# A nanobody against an archaeal nickel-responsive regulator

Our target is a nickel-responsive regulator from Archaea.

Target sequence: MVVISVSLSAQELKEFEEVANRAGFSSRSDAVRDALSRFVSANSWASGMEGRVSCVVSIIYADRKKHHVHEVVHQYADIVHSSMHTHLEHRCVEQIVLDGDAEEVRKLLVELSAHKDVRITMSMF

Starting nanobody: QVQLVESGGGMVQPGGSLRLSCAASGFTFSNYWMSWVRRAPGKGPEWVSDILGNGGYTWYADSVKGRFTISRDNAKNTLYLQMNSLKPEDTALYYCARRAKGRRGAHDHWGQGTQVTVSS

Predicted starting complex, target first:
């Protein structure tokens, strides 16, 4: 077992503890371990891809990010097969089918996630 | 055999409109991004517009934004370019082109082109 230390603002800690309690975690440490596991899982899926891959990426972003997302998709034209877009209130919801080289897919996903206001999930075929 | 056949070109006065068509055959049209590319007299090729396979996204060169509209009808295997507010500098041979898969920025098939001439 390894012990680590992190620095948080008072607001960050308050929000974390409120969510952890509401989610039913028995300790602060259990909630942190779950959060780390989810972070590793979310960021490891791209590193395991090799060769040619096919996947569906779902993204949710604010209307003001639409131009940025649109330009990033265009830069990766060779791997973007299709896209489905819907608009709900002030957010864009989009599903993008990717088919191409794993390195290019990884680069696209990094560019899309560079802004914290863009939420991304992915499913492999 | 992949074929792309453009039509709809012609002569038009400045400010006029034309609609270009490209009939596609020999491949699954909806699986491919399609482009319009033009070549003005004495110049190299200039990218005009792209459209995603299912039509979900479109892109335009700055020189044509707001005036040109790319579209496709996947049931008819046809690509379109609606050109409005035409200017003399839009005079060119317009090509329908298919984007290659797996090669960034490449086109692997081209039509013969259709001539658009905008003159006063």
């Amino acid at each position: 077992m390894v012990v680590i230390s992190v620095s948080l603002s008072a607001q960050e800690l308050k929000e974390f503890e409120e969510v952890a309690n509401r989610a039913g975690f028995s300790s602060r440490s259990d909630a942190v371990r779950d959060a780390l596991s989810r972070f590793v899982s979310a960021n490891s899926w791209a590193s395991g891809m090799e060769g040619r891959v096919s996947c569906v990426v779902s993204i949710i972003y604010a209307d003001r990010k639409k131009h940025h997302v649109h330009e990033v998709v265009h830069q990766y034209a060779d791997i973007v097969h299709s896209s489905m877009h819907t608009h709900l209130e002030h957010r864009c919801v989009e599903q993008i089918v990717l088919d191409g080289d794993a390195e290019e897919v990884r680069k696209l996903l990094v560019e899309l996630s560079a802004h914290k206001d863009v939420r991304i999930t992915m499913s492999m075929f | 055999q992949v074929q792309l056949v453009e039509s709809g070109g012609g002569m038009v006065q400045p400010g006029g409109s034309l609609r270009l068509s490209c009939a596609a055959s020999g491949f699954t049209f909806s699986n491919y991004w399609m482009s319009w590319v033009r070549r003005a007299p004495g110049k190299g090729p200039e990218w005009v517009s792209d459209i995603l396979g299912n039509g979900g996204y479109t892109w335009y060169a700055d020189s044509v934004k707001g005036r040109f509209t790319i579209s496709r009808d996947n049931a008819k295997n046809t690509l379109y370019l609606q050109m409005n507010s035409l200017k003399p500098e839009d005079t060119a041979l317009y090509y329908c082109a298919r984007r290659a898969k797996g090669r960034r920025g490449a086109h692997d098939h081209w039509g013969q082109g259709t001539q658009v001439t905008v003159s006063s």

Nothing here comes from a binding experiment: every structure and every effect is a prediction.

## The binder's CDR loops

We begin in CDR1 with N31R, which is predicted to bind worse than the starting design. A small amide becomes a long, positive side chain, but neither design settles into a reliable position on the target, so contacts cannot tell us why. The start remains the current lead.

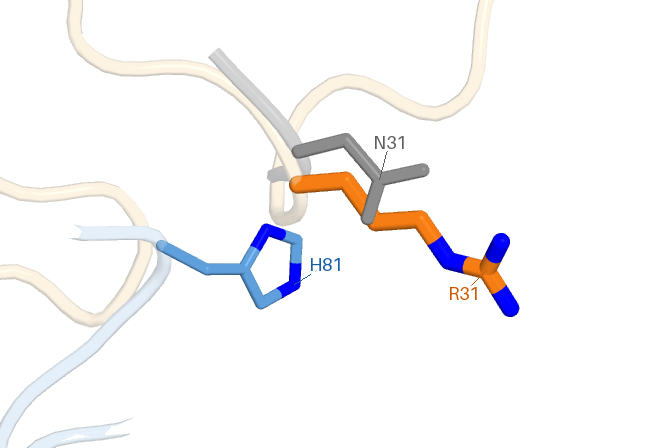
N31R near target His81, with the old side chain in gray, the new one in orange and the target in blue. These views use one predicted model apiece and draw its polar contacts as dashes; a bond that most other predictions lack is treated as absent in the text.

Next, Y57S and W59T come together in CDR2, and they are expected to hurt. Both trade an aromatic ring for a small hydroxyl side chain. The binding mode stays uncertain, and we cannot separate their effects.

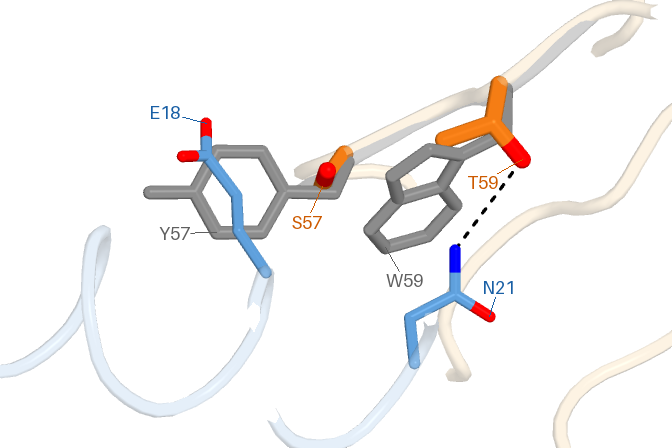
Y57S and W59T with target Glu18 and Asn21, the old binder overlaid on the new pose.

What about R104N, in CDR3? It is expected to reduce affinity. The loop gives up a positive charge, but we have no trustworthy complex in which to interpret that.

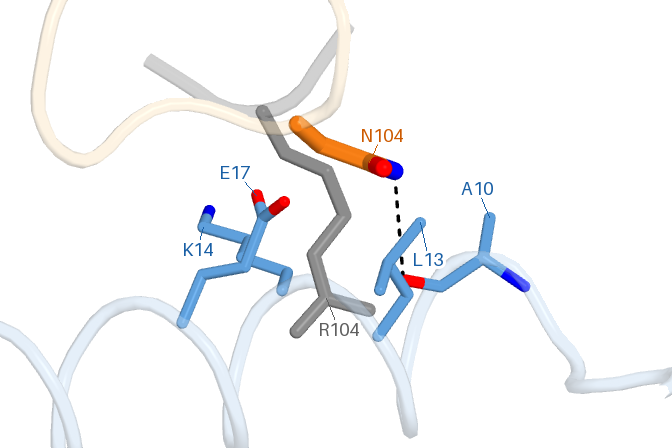
R104N with target Ala10, Leu13, Lys14 and Glu17, the old binder overlaid on the new pose.

Back in CDR2, the variant W59S is predicted to bind worse. Its placement is unresolved, though this single substitution suggests that tryptophan offers something serine cannot, perhaps its broad surface.

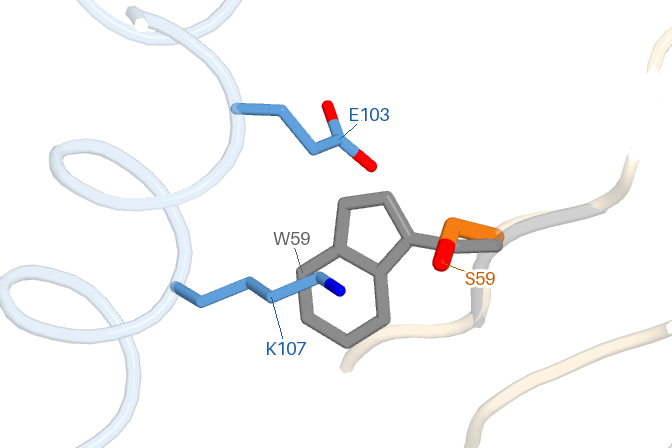
W59S with target Glu103 and Lys107, the old binder overlaid on the new pose.

Now take D50L with Y57H, both in CDR2. The pair is expected to hurt. An acid turns hydrophobic and a ring gets smaller, with no convincing docking to show which matters.

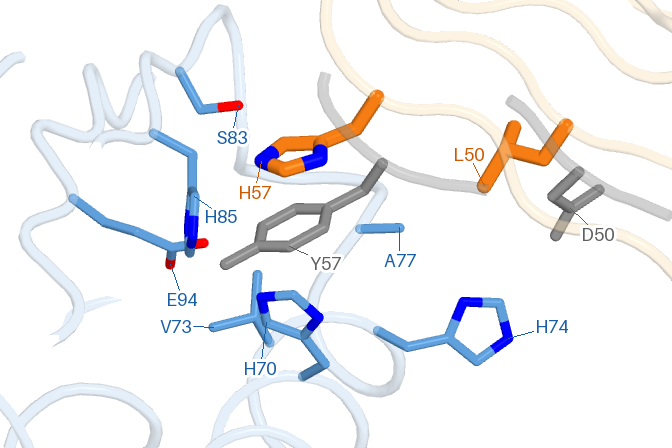
D50L and Y57H with target residues including His70, His74 and Glu94.

Combining W33L in CDR1 with W59Q in CDR2 is expected to reduce affinity. Both tryptophans give way to smaller side chains, and the complex is again too uncertain to explain the result.

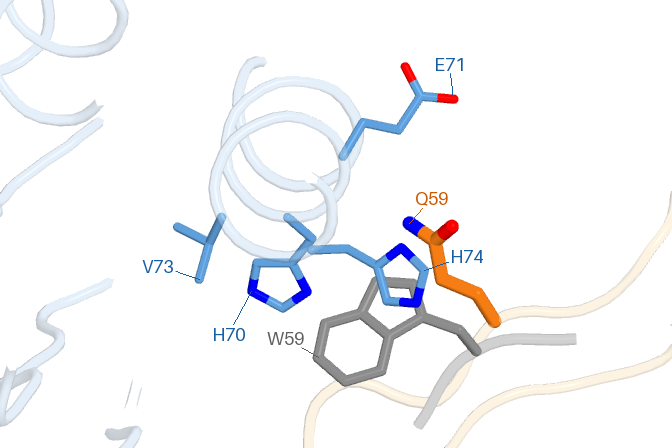
W59Q with target His70, Glu71, Val73 and His74.

With R103H in CDR3, predicted binding is essentially unchanged. A shorter, mostly neutral side chain leaves the placement as doubtful as before, and we still have our starting design.

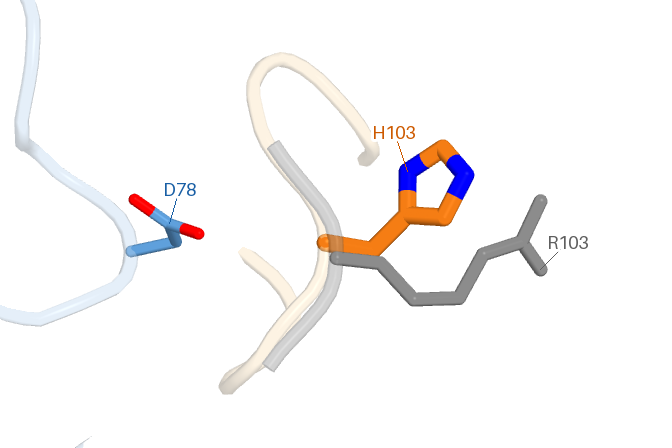
R103H with target Asp78.

Here is Y57H by itself. It is expected to enhance affinity, and it becomes the current lead. We now have a complex we can read: binder His57 rests against the target's helical His70 and its strand residues His85 and Glu94, and hydrogen-bonds to Glu94. A compact ring that can donate and accept hydrogen bonds plausibly suits this polar patch. Notice that the earlier pair differs from this variant only by D50L, which points to that substitution as the harmful one.

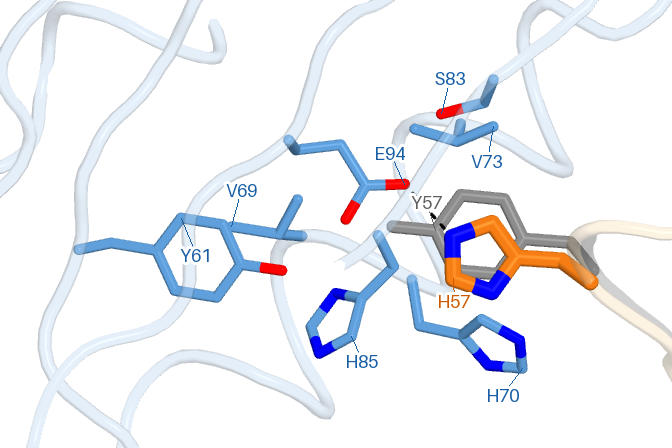
Y57H with target residues including His70, His85 and Glu94.

On that background, W33V in CDR1 is predicted to bind far better, and it is carried forward. Binder Trp33 lay against target Val73, His74, Ala77 and Val80, with a hydrogen bond to the Val80 backbone. Valine touches only Ala77. How can less contact help?

Look at the neighbors. Binder Leu52 now reaches target Val80, while binder His57 leaves target His85, meets Val73 and hydrogen-bonds to His70. It keeps its bond to Glu94, though with looser packing. The tryptophan may have been keeping CDR2 from seating properly, and relieving that apparently outweighs a lost backbone bond between binder Gly102 and target Asp78.

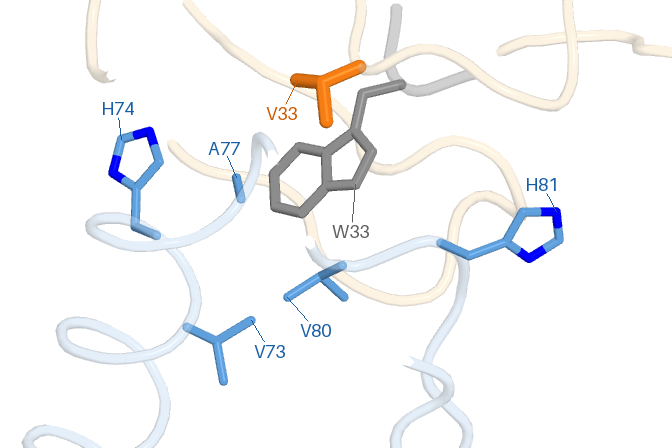
W33V with target Val73, His74, Ala77, Val80 and His81.

## The target's His70 helix and nearby His81

The next variant pairs H57L in CDR2 with A100H in CDR3, and is expected to reduce affinity. Leucine lies against target His70, Val73 and Ser83, but cannot make histidine's hydrogen bonds to His70 and Glu94. Binder Thr58 and Trp59 also lose their hold on His70. Binder position 100 only grazes target Asp78 either way, so the contacts point toward H57L, although the pair does not isolate it.

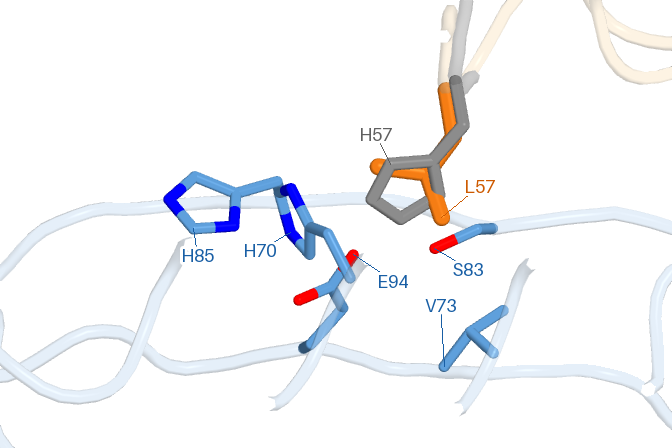
H57L with target His70, Val73, Ser83, His85 and Glu94.

N31R returns, now in the current lead, and is expected to hurt. This time we can see a likely reason. Binder Asn31 hydrogen-bonds to His81 on a target strand, whereas arginine hardly makes contact there. The short amide seems to match the distance, and a new contact between binder Arg104 and target Gln75 does not compensate.

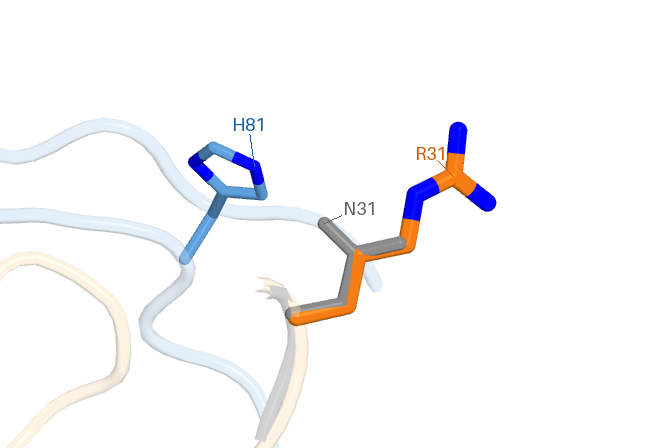
N31R with target His81.

Consider W59L in CDR2. This variant is predicted to bind far worse. Binder Trp59 spreads across His70, Val73 and His74 of the target helix and hydrogen-bonds to His70, including its backbone. With leucine, the nanobody no longer docks reliably. Hydrophobicity alone appears insufficient: the site probably needs the broad indole ring and its NH, which also fits the earlier variants carrying serine, threonine or glutamine here.

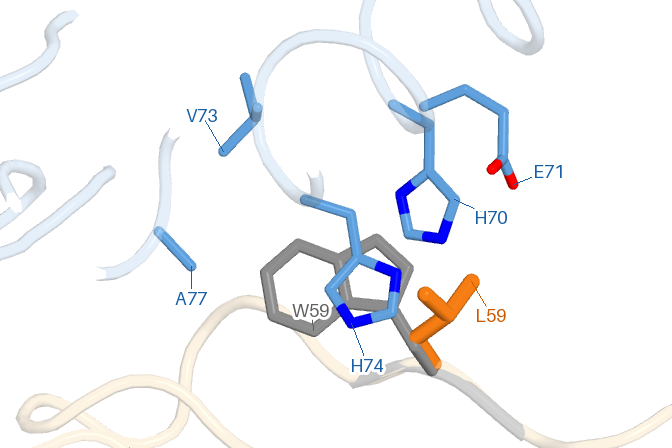
W59L overlaid on the earlier design's pose, with target His70, Glu71, Val73, His74 and Ala77.

## CDR2 and the target surface around Ser83

N54D changes a CDR2 amide into an acid of similar shape, and is expected to reduce affinity. Both residues sit against target Ser82 and hydrogen-bond to the Ser83 backbone, so the local contacts do not explain it. Elsewhere, despite some gains, binder Asn31 loses its bond to target His81 and binder Leu52 loses touch with Ser83. The new charge may shift how the loops sit along this strand.

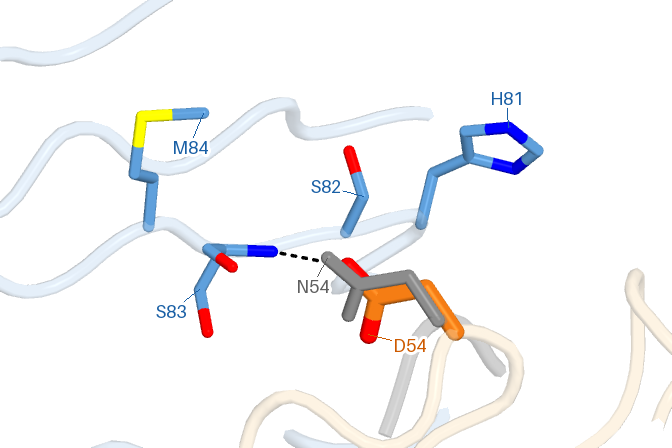
N54D with target His81, Ser82, Ser83 and Met84.

H57Y restores the original tyrosine, alongside R103L in CDR3. Together they are expected to hurt. Tyrosine covers more of the target, adding packing against Ser83 and Glu94, and keeps the Glu94 hydrogen bond, but it lacks the one to His70. Binder position 103 only brushes target Asp78 before and after. The missing bond is a plausible cause, though the lost positive charge could contribute.

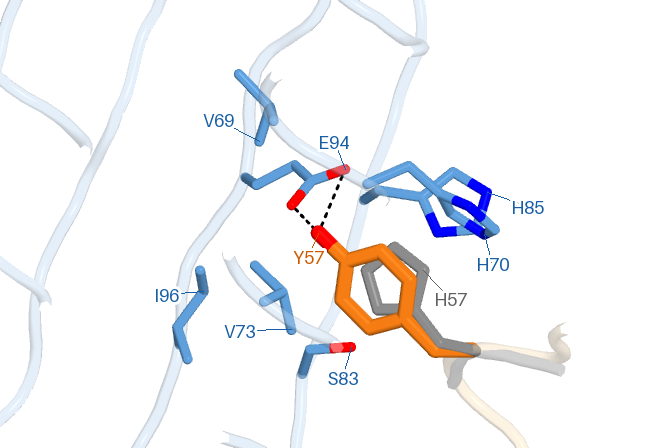
H57Y with target residues including His70, Val73, Ser83 and Glu94.

What happens with N54I? The variant is predicted to bind worse. Isoleucine still meets target Ser82, and its main chain bonds to that of Ser83. But binder Asn31 loses its bond to target His81, and binder His57 comes away from target His70. An acid and a branched hydrophobe thus both disturb neighboring contacts, suggesting that the neutral amide best preserves the arrangement.

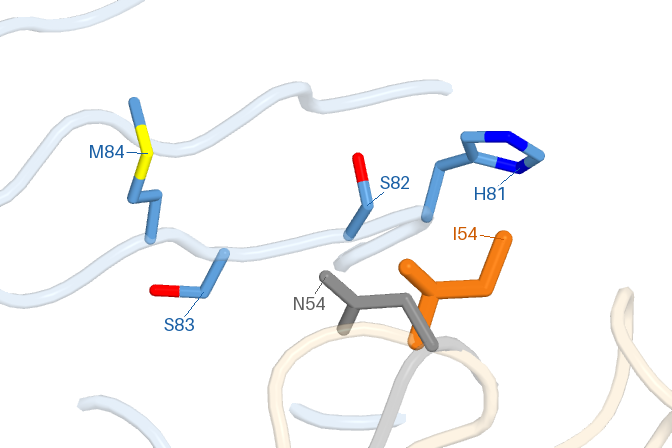
N54I with target His81, Ser82, Ser83 and Met84.

L52V shortens a CDR2 side chain by one carbon, and is expected to reduce affinity sharply. Leucine spans target Val80, Ser82 and Ser83, while valine reaches only Val80. Binder His57 also loses its contacts with target His70 and Val73. Leucine's reach may therefore brace the loop against both strand and helix, which would explain how so conservative a substitution costs so much.

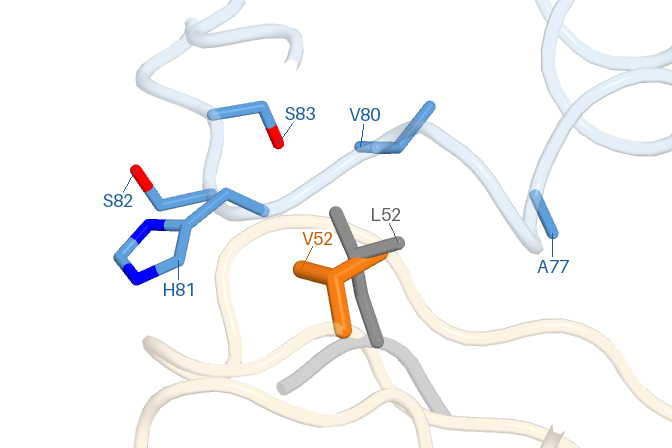
L52V with target Ala77, Val80, His81, Ser82 and Ser83.

Put L52N together with H57Y, and the variant is predicted to bind worse. Binder Asn52 exchanges leucine's packing for hydrogen bonds to the backbone of target Val80 and His81. Binder Tyr57 again bonds to target Glu94 but not His70. The surrounding network rearranges: new bonds form along the strand, while binder Asn31, Asn54 and Trp59 lose bonds to target His81, Ser83 and His70, respectively. The new polar contacts apparently do not repay the losses, but we cannot blame either substitution alone.

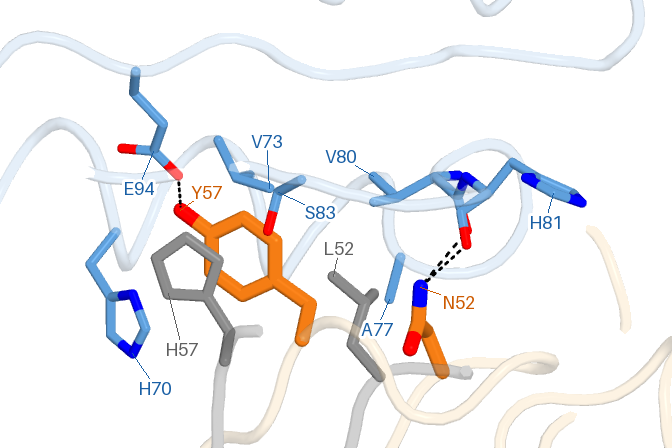
L52N and H57Y with target residues including His70, Val80, His81 and Glu94.

## CDR2 and CDR3 across the interface

Now T58R in CDR2 arrives with K101R in CDR3. The pair is expected to enhance affinity, and both are kept. Binder position 58 bonds to target His70 through its backbone, whichever side chain it carries. Binder Arg101 adds a hydrogen bond to the backbone of target Asp99, although, like the lysine, it sits near the target's positive Arg52. Next door, binder Gly102 regains its backbone bond to target Asp78, and binder Arg104 is no longer close to the like charge of target Lys107. Arginine's guanidinium group may help anchor CDR3, but the credit belongs to the pair.

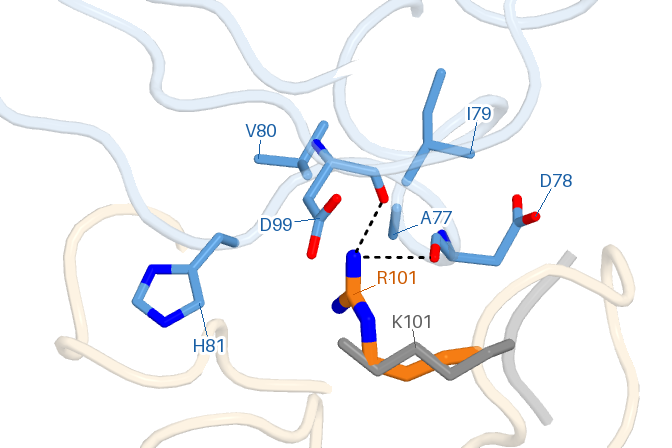
K101R with target residues including Asp78, His81 and Asp99.

## The interface as a whole

The best design overall carries W33V, Y57H, T58R and K101R. It has a confidently modelled interface and is predicted to bind far better than the start.

Final nanobody: QVQLVESGGGMVQPGGSLRLSCAASGFTFSNYVMSWVRRAPGKGPEWVSDILGNGGHRWYADSVKGRFTISRDNAKNTLYLQMNSLKPEDTALYYCARRARGRRGAHDHWGQGTQVTVSS

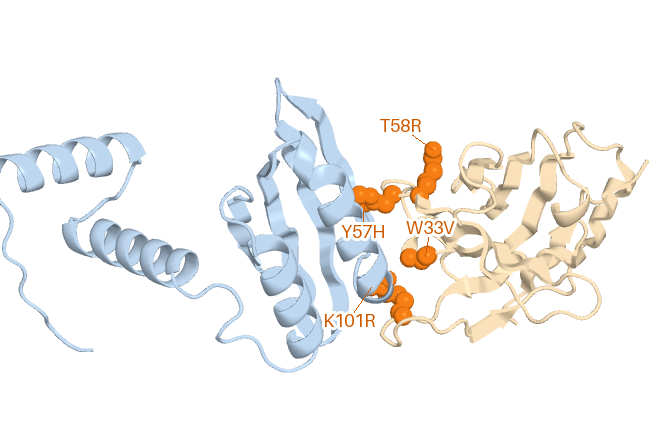
The whole final complex, with the target in pale blue, the binder in pale orange and side chains that differ from the start as orange spheres.

So what does this target want? The predictions favor a CDR2 that bridges its helix and neighboring strand. That means the broad ring of Trp59 over target His70, Val73 and His74, the hydrophobic reach of Leu52 toward Val80, Ser82 and Ser83, and a compact His57 bonding to both His70 and Glu94. They favor neutral amides at binder positions 31 and 54, and a modest valine at 33.

They also favor keeping binder Asp50, which hydrogen-bonds to target His74 in the final model, and binder Arg104, which forms a salt bridge with target Glu104. Arginines at binder positions 58 and 101 are supported as a pair.

On the binder, the predictions argue against tryptophan's bulk at 33, smaller side chains at 52 or 59, arginine at 31, an acid at 54, and hydrophobic replacements for the hydrogen-bonding residues of CDR2. Above all, they favor side chains that let their neighbors stay seated, even when those side chains touch less of the target themselves.